# Editing a minibinder against a Brucella epimerase

A phenylalanine sits in the middle of this site, offering its backbone to a binder strand and its ring to a binder helix. It belongs to the target, dTDP-4-dehydrorhamnose 3,5-epimerase from Brucella.

Target sequence: MGAMTSDISVFDLRRIPLQGGDVLKGMVGSDSLSPEFGELYFSFIDCGYVKGWKRHNRMSSNLIVPVGTVKFVFIGENSDDRLEIISGEGAHRRISVPPGFWMAFSGLAKGPNLVVNIADIPHDDNEEDRKSLAAFEF

Starting binder, 70 residues: DDDDDDTIRVSADDDPEDVVDAVMNLLANGGKNPDIIMSKSKKNGKKALKALKAVMASFGIKLEIEISDD

Co-folded model of the target and the binder:
């Protein structure tokens, strides 16, 4: 019932060097995207800028960082239950986030940082909560 | 494209090139930390993915997202 960060799954992604542009294996094979997905969202975030805190109470998210590097912080129902994940160039990860977690994230690369979110339901303000950045330590 | 949060909404029905142009124009005009939301209609999931892939290609990345057959 309560959100515990042990319920967040992290999958290492393969990046394959190719002439004309590397391939990032985002959601492939057994991890293929359900045709019922609801939303694609992408966010550009400068080095040192922090976005959050946001909690989705119904949406499940798949977060990928194809450009740059981003630090994510997730906080469960217990505010001491926190998980920090870095994803991006050098160690690409897909982060599977069930509903119920406070999330904030920050760009770490000096060049562009880009977060892609592929979510199971469309945007709905009624399922989403926000708190100021001061609510939790990033 | 409002006051505080540089959010643009693009249609999943838009041509991928128009989505790329909108993103690049926002970044070129000094948009700070923009969010781009593509809400899917029931029929247009493949087109939304094509637009996402086109945006990624402009950064030199081929992002592979496969849709399951279910």

That phenylalanine is target F42. Binder strand 2 pairs with the target strand running from L40 to F44, while binder strand 3 follows target D22 to M27. Binder helix 2 covers the hydrophobic surface between them, and helix 1 rests on target F44.

Every structure here is predicted, and every outcome comes from comparing computed interfaces, with nothing measured. Each round edits the current lead, the best binder so far, which at first is the starting design.

## Strand 2 and the surrounding contacts

What do P34L, D35Q, V55K and I67V do together? Predicted affinity falls sharply, and the binder cannot be placed reliably. D35Q removes the charge that pairs with target K51, and V55K puts a charge where valine meets target F42. The other edits alter side chains against target F44 and P35. The charge changes are plausible culprits, but neither is tested alone.

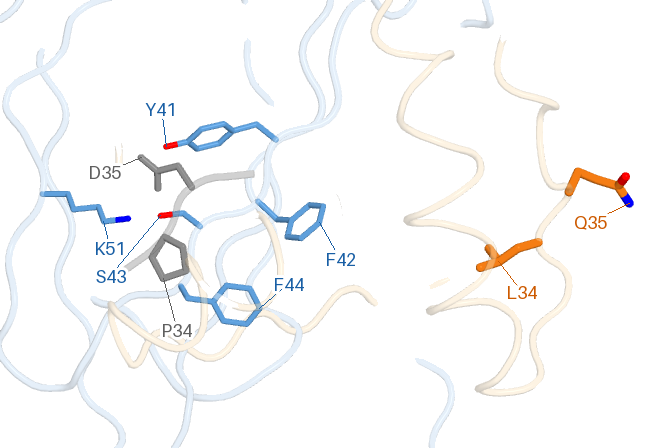
D35Q and P34L, laid onto the earlier pose, with old side chains gray, new ones orange, and target residues including S43, F44 and K51 blue. These views use one predicted model apiece and draw its polar contacts as dashes; only those that persist from model to model count as bonds in the text.

How does the binder fare with N33D and E66M? The pair is computed to be strongly unfavorable, leaving no dependable pose. In the current lead, binder N33 hydrogen-bonds to the backbone of target D46, and binder E66 on strand 3 bonds to target G29 and S32. Aspartate lacks asparagine's donor group and may repel target D46, while methionine is a poor hydrogen-bonding partner.

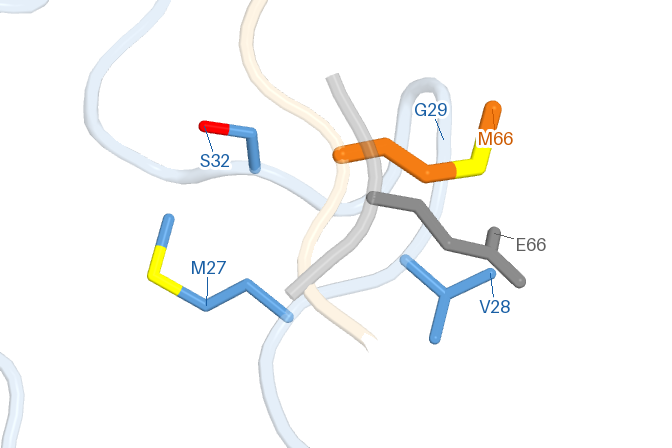
E66M beside target M27, V28, G29 and S32.

What follows from N33G with D35L? Predicted affinity falls steeply, and the pose shifts. Binder G33 loses the contacts with target D46 and Y49, and leucine cannot keep the salt bridge to target K51. Binder L35 takes over the backbone bond to target F42 from binder I36, suggesting that strand 2 slips out of register.

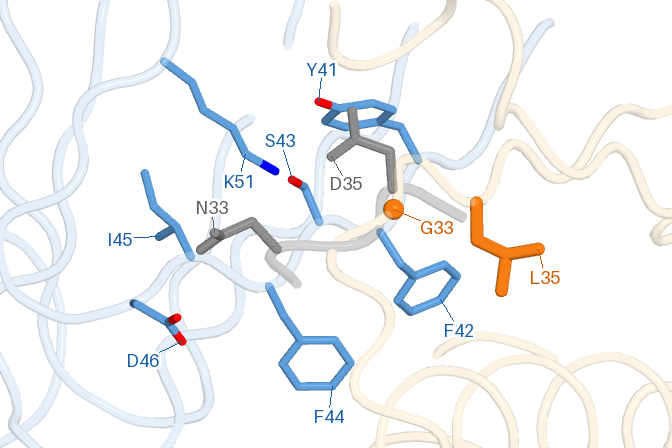
D35L and N33G along target Y41 to D46, with target K51.

Does D5E make a difference? Predicted affinity is about level, so the starting design remains the current lead. Neither acid at this N-terminal loop position holds a lasting target contact. A hydrogen bond appears between binder S39 and target E39, without evident benefit.

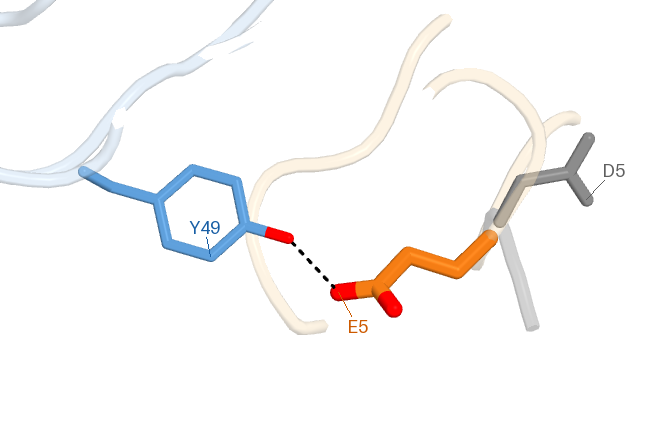
D5E shown with target Y49.

What happens with P34F and K40P? Predicted affinity rises, and both edits enter the current lead. Binder F34 keeps the backbone bond and packing with target F44, now ring against ring. In the loop after strand 2, binder P40 gives up lysine's hydrogen bonds but still lies against target F37 and G38. Binder K32 also gains backbone bonds to target I45 and D46. Aromatic packing or a stiffer loop could explain the gain.

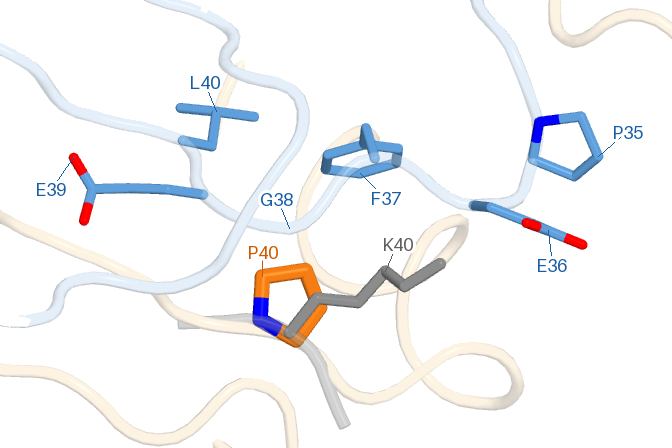
K40P beside target residues P35 to L40.

## Strand 3, helix 2 and the region around target F37

How do L63H and E64K affect the design? They are computed to be highly unfavorable, and no reliable pose emerges. On strand 3, polar histidine replaces a leucine resting on target L24. Binder E64 forms a salt bridge with target K25, so lysine there probably turns attraction into repulsion.

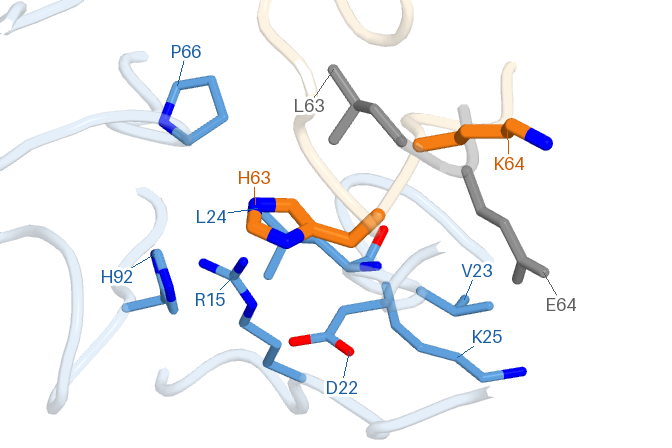
E64K and L63H, laid onto the earlier pose, near target V23, L24 and K25.

What does G45I do? Predicted affinity falls a long way. This helix 2 glycine only grazes target F37, whereas isoleucine packs against it. The added contact does not explain the loss, though a bulky, branched side chain might crowd the helix.

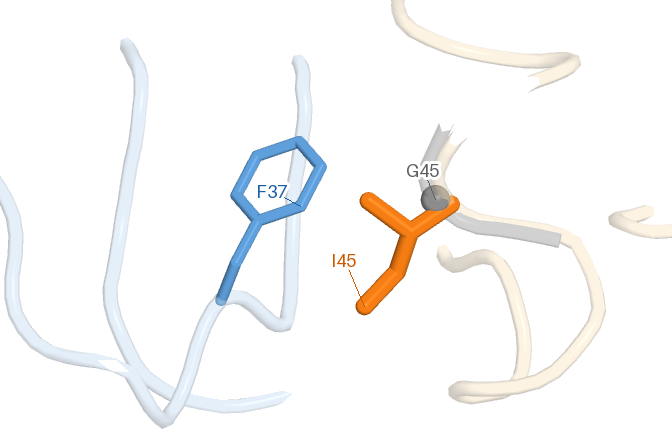
G45I next to target F37.

And what of I37V? It is computed to be favorable and joins the current lead. Valine touches target E39 and Y41 just as isoleucine does, so the contacts offer no clear reason. Both residues suit a strand, and the smaller may simply fit this spot on strand 2 more easily.

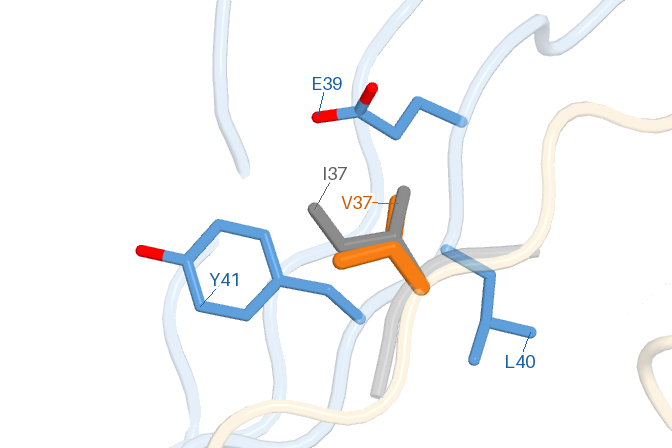
I37V with target E39, L40 and Y41.

Where does E66P take the design? The result is a large fall in predicted affinity. Proline nestles against target G26, M27, V28 and S32 and keeps the backbone bond to target L33, but the hydrogen bonds to target M27 and G29 disappear. Proline has no backbone NH, which likely interrupts the pairing of strand 3.

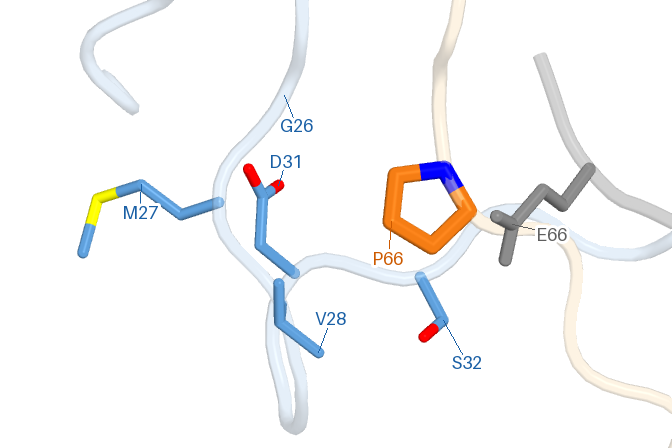
E66P near target M27, V28 and S32, with the old binder laid onto the new pose.

What comes of F34R, S39D, P40K and G60S? Together they are computed to be very unfavorable. Binder R34 keeps its backbone bond to target F44 but loses the packing, and binder D39 loses serine's faint contacts. Binder K40 regains a hydrogen bond to target F37, while binder S60 retains the backbone bond to target D22. Giving up the aromatic ring and the proline may matter most, but the effects cannot be separated.

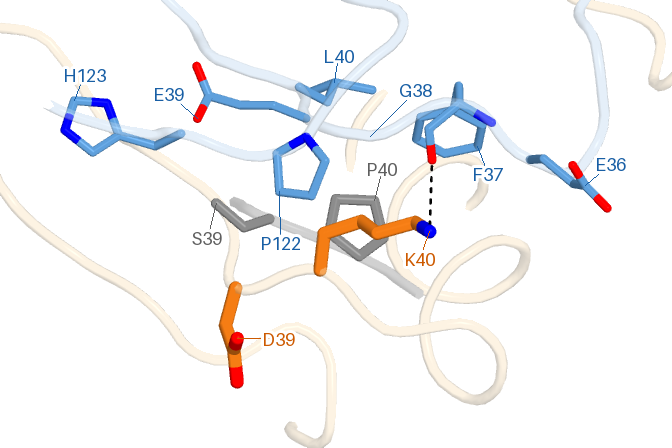
P40K and S39D near target F37, G38, E39 and H123.

How does P40Q fare alone? Predicted affinity falls markedly. Proline sits against target F37, G38 and E39, whereas glutamine merely brushes target G38, E39 and P122. A compact, rigid ring seems to hold this binder loop against the target better than a flexible polar chain.

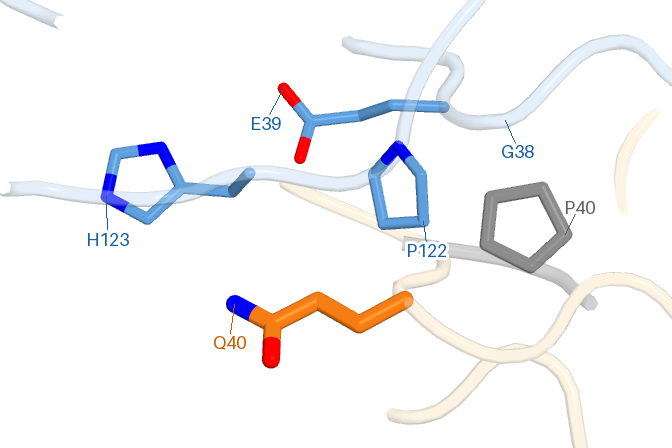
P40Q near target G38, E39 and P122, with the old binder laid onto the new pose.

What is the effect of N33D, I36V, I61G and I67P? The set is computed to be strongly unfavorable, and the binder's placement becomes uncertain. Aspartate again lands near target D46, and glycine removes the strand 3 side chain touching target R15 and P66. The other edits reshape contacts with target F42 and P35, so the blame may be shared.

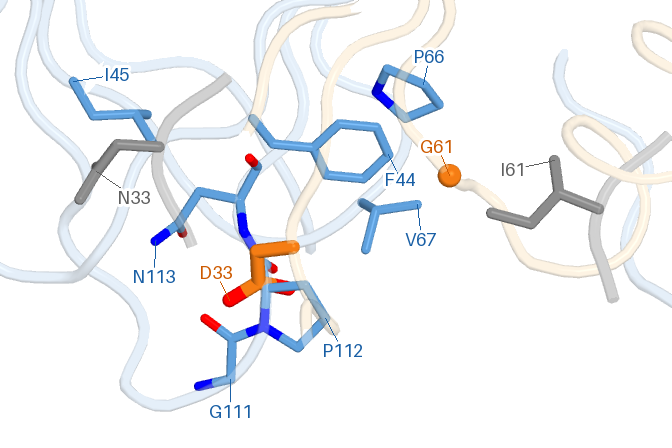
N33D and I61G, laid onto the earlier pose, with target F44, I45, P66 and V67.

## The hydrophobic face and its borders

What does L49F bring? Predicted affinity falls sharply. Leucine on helix 2 touches target L33 and F37, and phenylalanine reaches target L40 and I118 as well. Meanwhile, binder I61 loses contact with target P66. The larger ring may act as a wedge, disturbing the fit farther along the face.

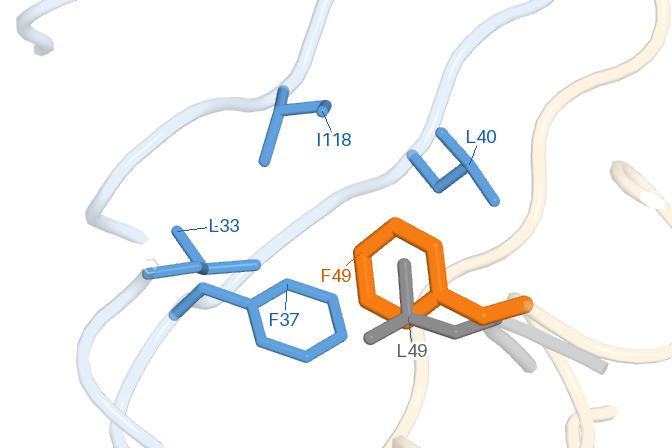
L49F among target L33, F37, L40 and I118.

How do D5S, P40S, K62P and I65R turn out? They are computed to be highly unfavorable, with no trustworthy pose. Binder D5 is peripheral, but P40S removes the loop's proline. K62P takes a backbone NH from a position paired with target D22 and L24, and I65R brings charge to target M27, L33 and I118. Any of those three could be costly.

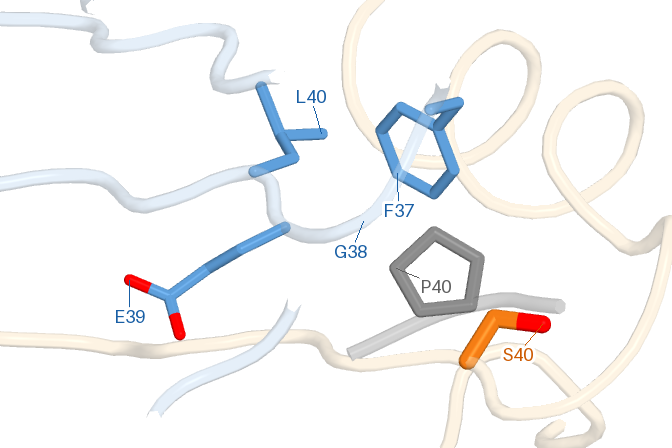
P40S beside target F37, G38, E39 and L40.

What about G45A, L52E, M56W and L63D? Predicted affinity falls steeply, and the complex cannot be modelled with confidence. Acids replace leucines facing target L40, F42 and V116 from helix 2 and target L24 from strand 3, probably burying unpaired charge. Tryptophan adds bulk near target P66 and L114, as alanine does more modestly near target F37.

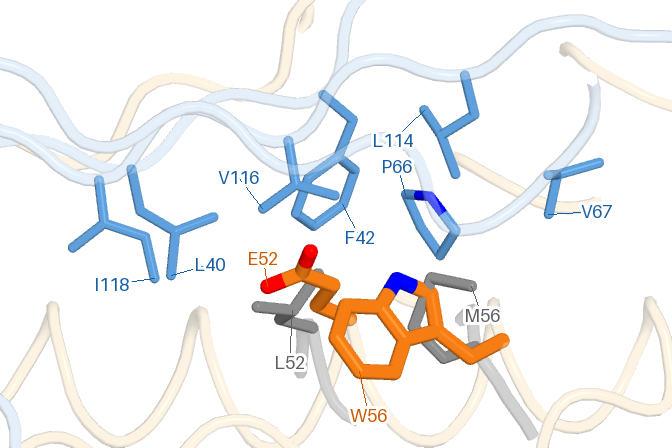
L52E and M56W, laid onto the earlier pose, over target F42, P66, L114 and V116.

How does the design respond to N33L and I61V? This pair is computed to be very unfavorable, again without a settled pose. Leucine cannot reproduce asparagine's hydrogen bond to the backbone of target D46, and valine has less reach toward target R15 and P66. Every replacement of binder N33 fares badly, though always alongside other edits.

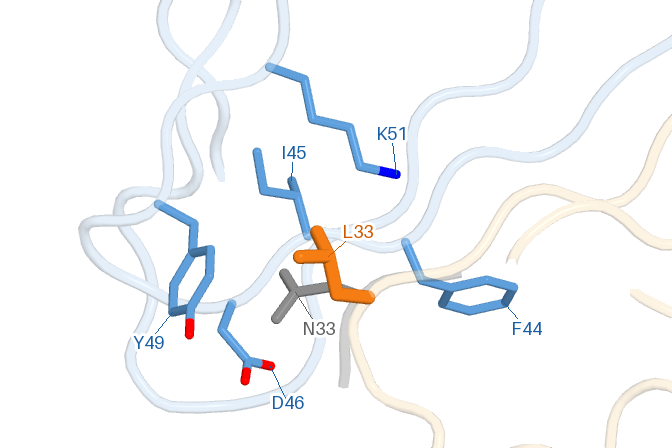
N33L near target D46, Y49 and K51.

What changes with L52M? Predicted affinity falls. Methionine on helix 2 keeps target L40 and F42 but loses target V116, and binder G60 loses its backbone bond to target D22. New packing from strand 3 does not compensate. Leucine's branched shape appears to suit this patch better.

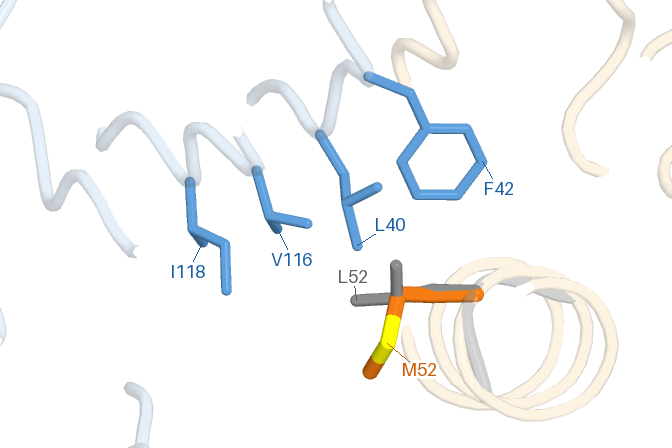
L52M against target L40, F42, V116 and I118.

What do D1N, V23I, I65V and I67L do together? Predicted affinity rises, and all four pass into the current lead. Binder N1, unlike the aspartate, bonds to the backbone of target V50 and touches target L133. Binder L67, just past strand 3, adds target L33 and F37 to its contact with target P35. Binder I23 still meets target F42 and F44, and binder V65 still meets target M27, L33 and I118. The new contacts are plausible contributors, but no single edit can be credited.

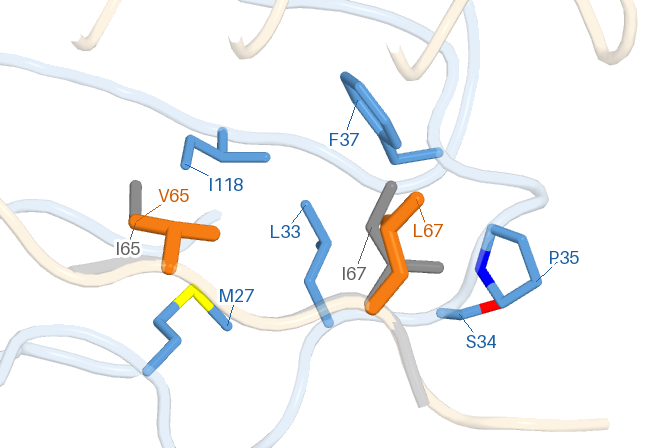
I67L and I65V with target M27, L33, P35, F37 and I118.

Do D6L and K62E make a difference? They are computed to be roughly neutral, and neither is kept. Binder position 6 stays free of the target. Binder E62 preserves the backbone bonds to target D22 and L24 and the packing with target V23, suggesting that backbone pairing matters more here than charge.

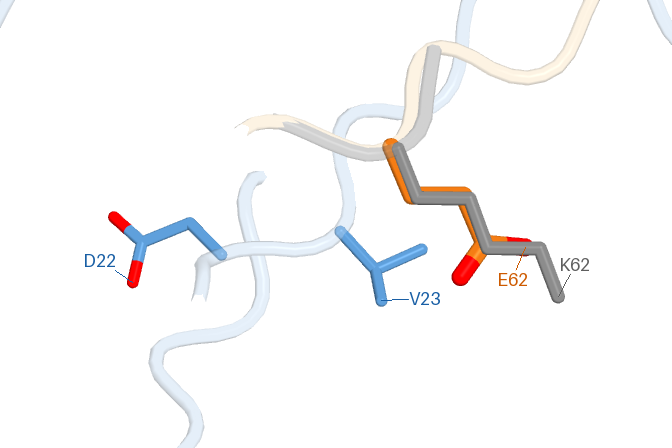
K62E beside target D22 and V23.

## What this target wants from a binder

The best design carries D1N, V23I, P34F, I37V, K40P, I65V and I67L. Its predicted affinity is far above that of the start, and its interface is modelled with confidence.

Final sequence: NDDDDDTIRVSADDDPEDVVDAIMNLLANGGKNFDIVMSPSKKNGKKALKALKAVMASFGIKLEVELSDD

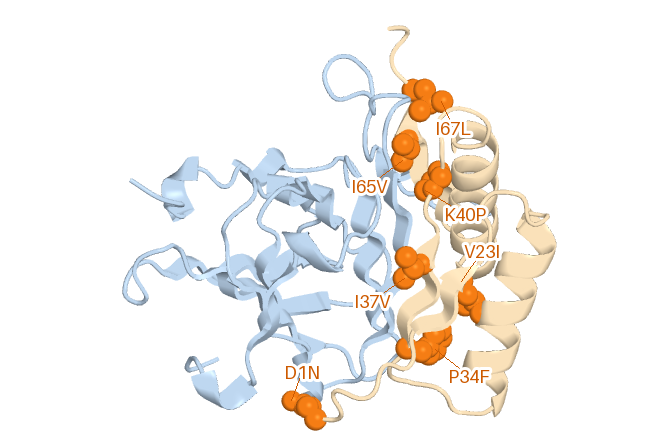
The whole final complex, with the target pale blue, the binder pale orange, and side chains that differ from the start as orange spheres.

The predictions favor two binder strands with unbroken backbone pairing, through positions 34, 36 and 38 and positions 62, 64 and 66. Around strand 2, they favor valine at 37, proline in the loop at 40 and, less certainly, an aromatic ring at 34 against target F44.

Across the target's hydrophobic face, they favor moderately sized nonpolar side chains: leucine at binder positions 49 and 52, and aliphatic residues at 23, 63, 65 and 67, with glycine kept at 45. At the rim, combined edits point to retaining binder N33 for the backbone of target D46, binder D35 for target K51, and binder E64 for target K25.

The predictions disfavor proline within strand 3, charge on the hydrophobic face, and extra bulk at binder positions 45 and 49, even when that bulk adds contacts.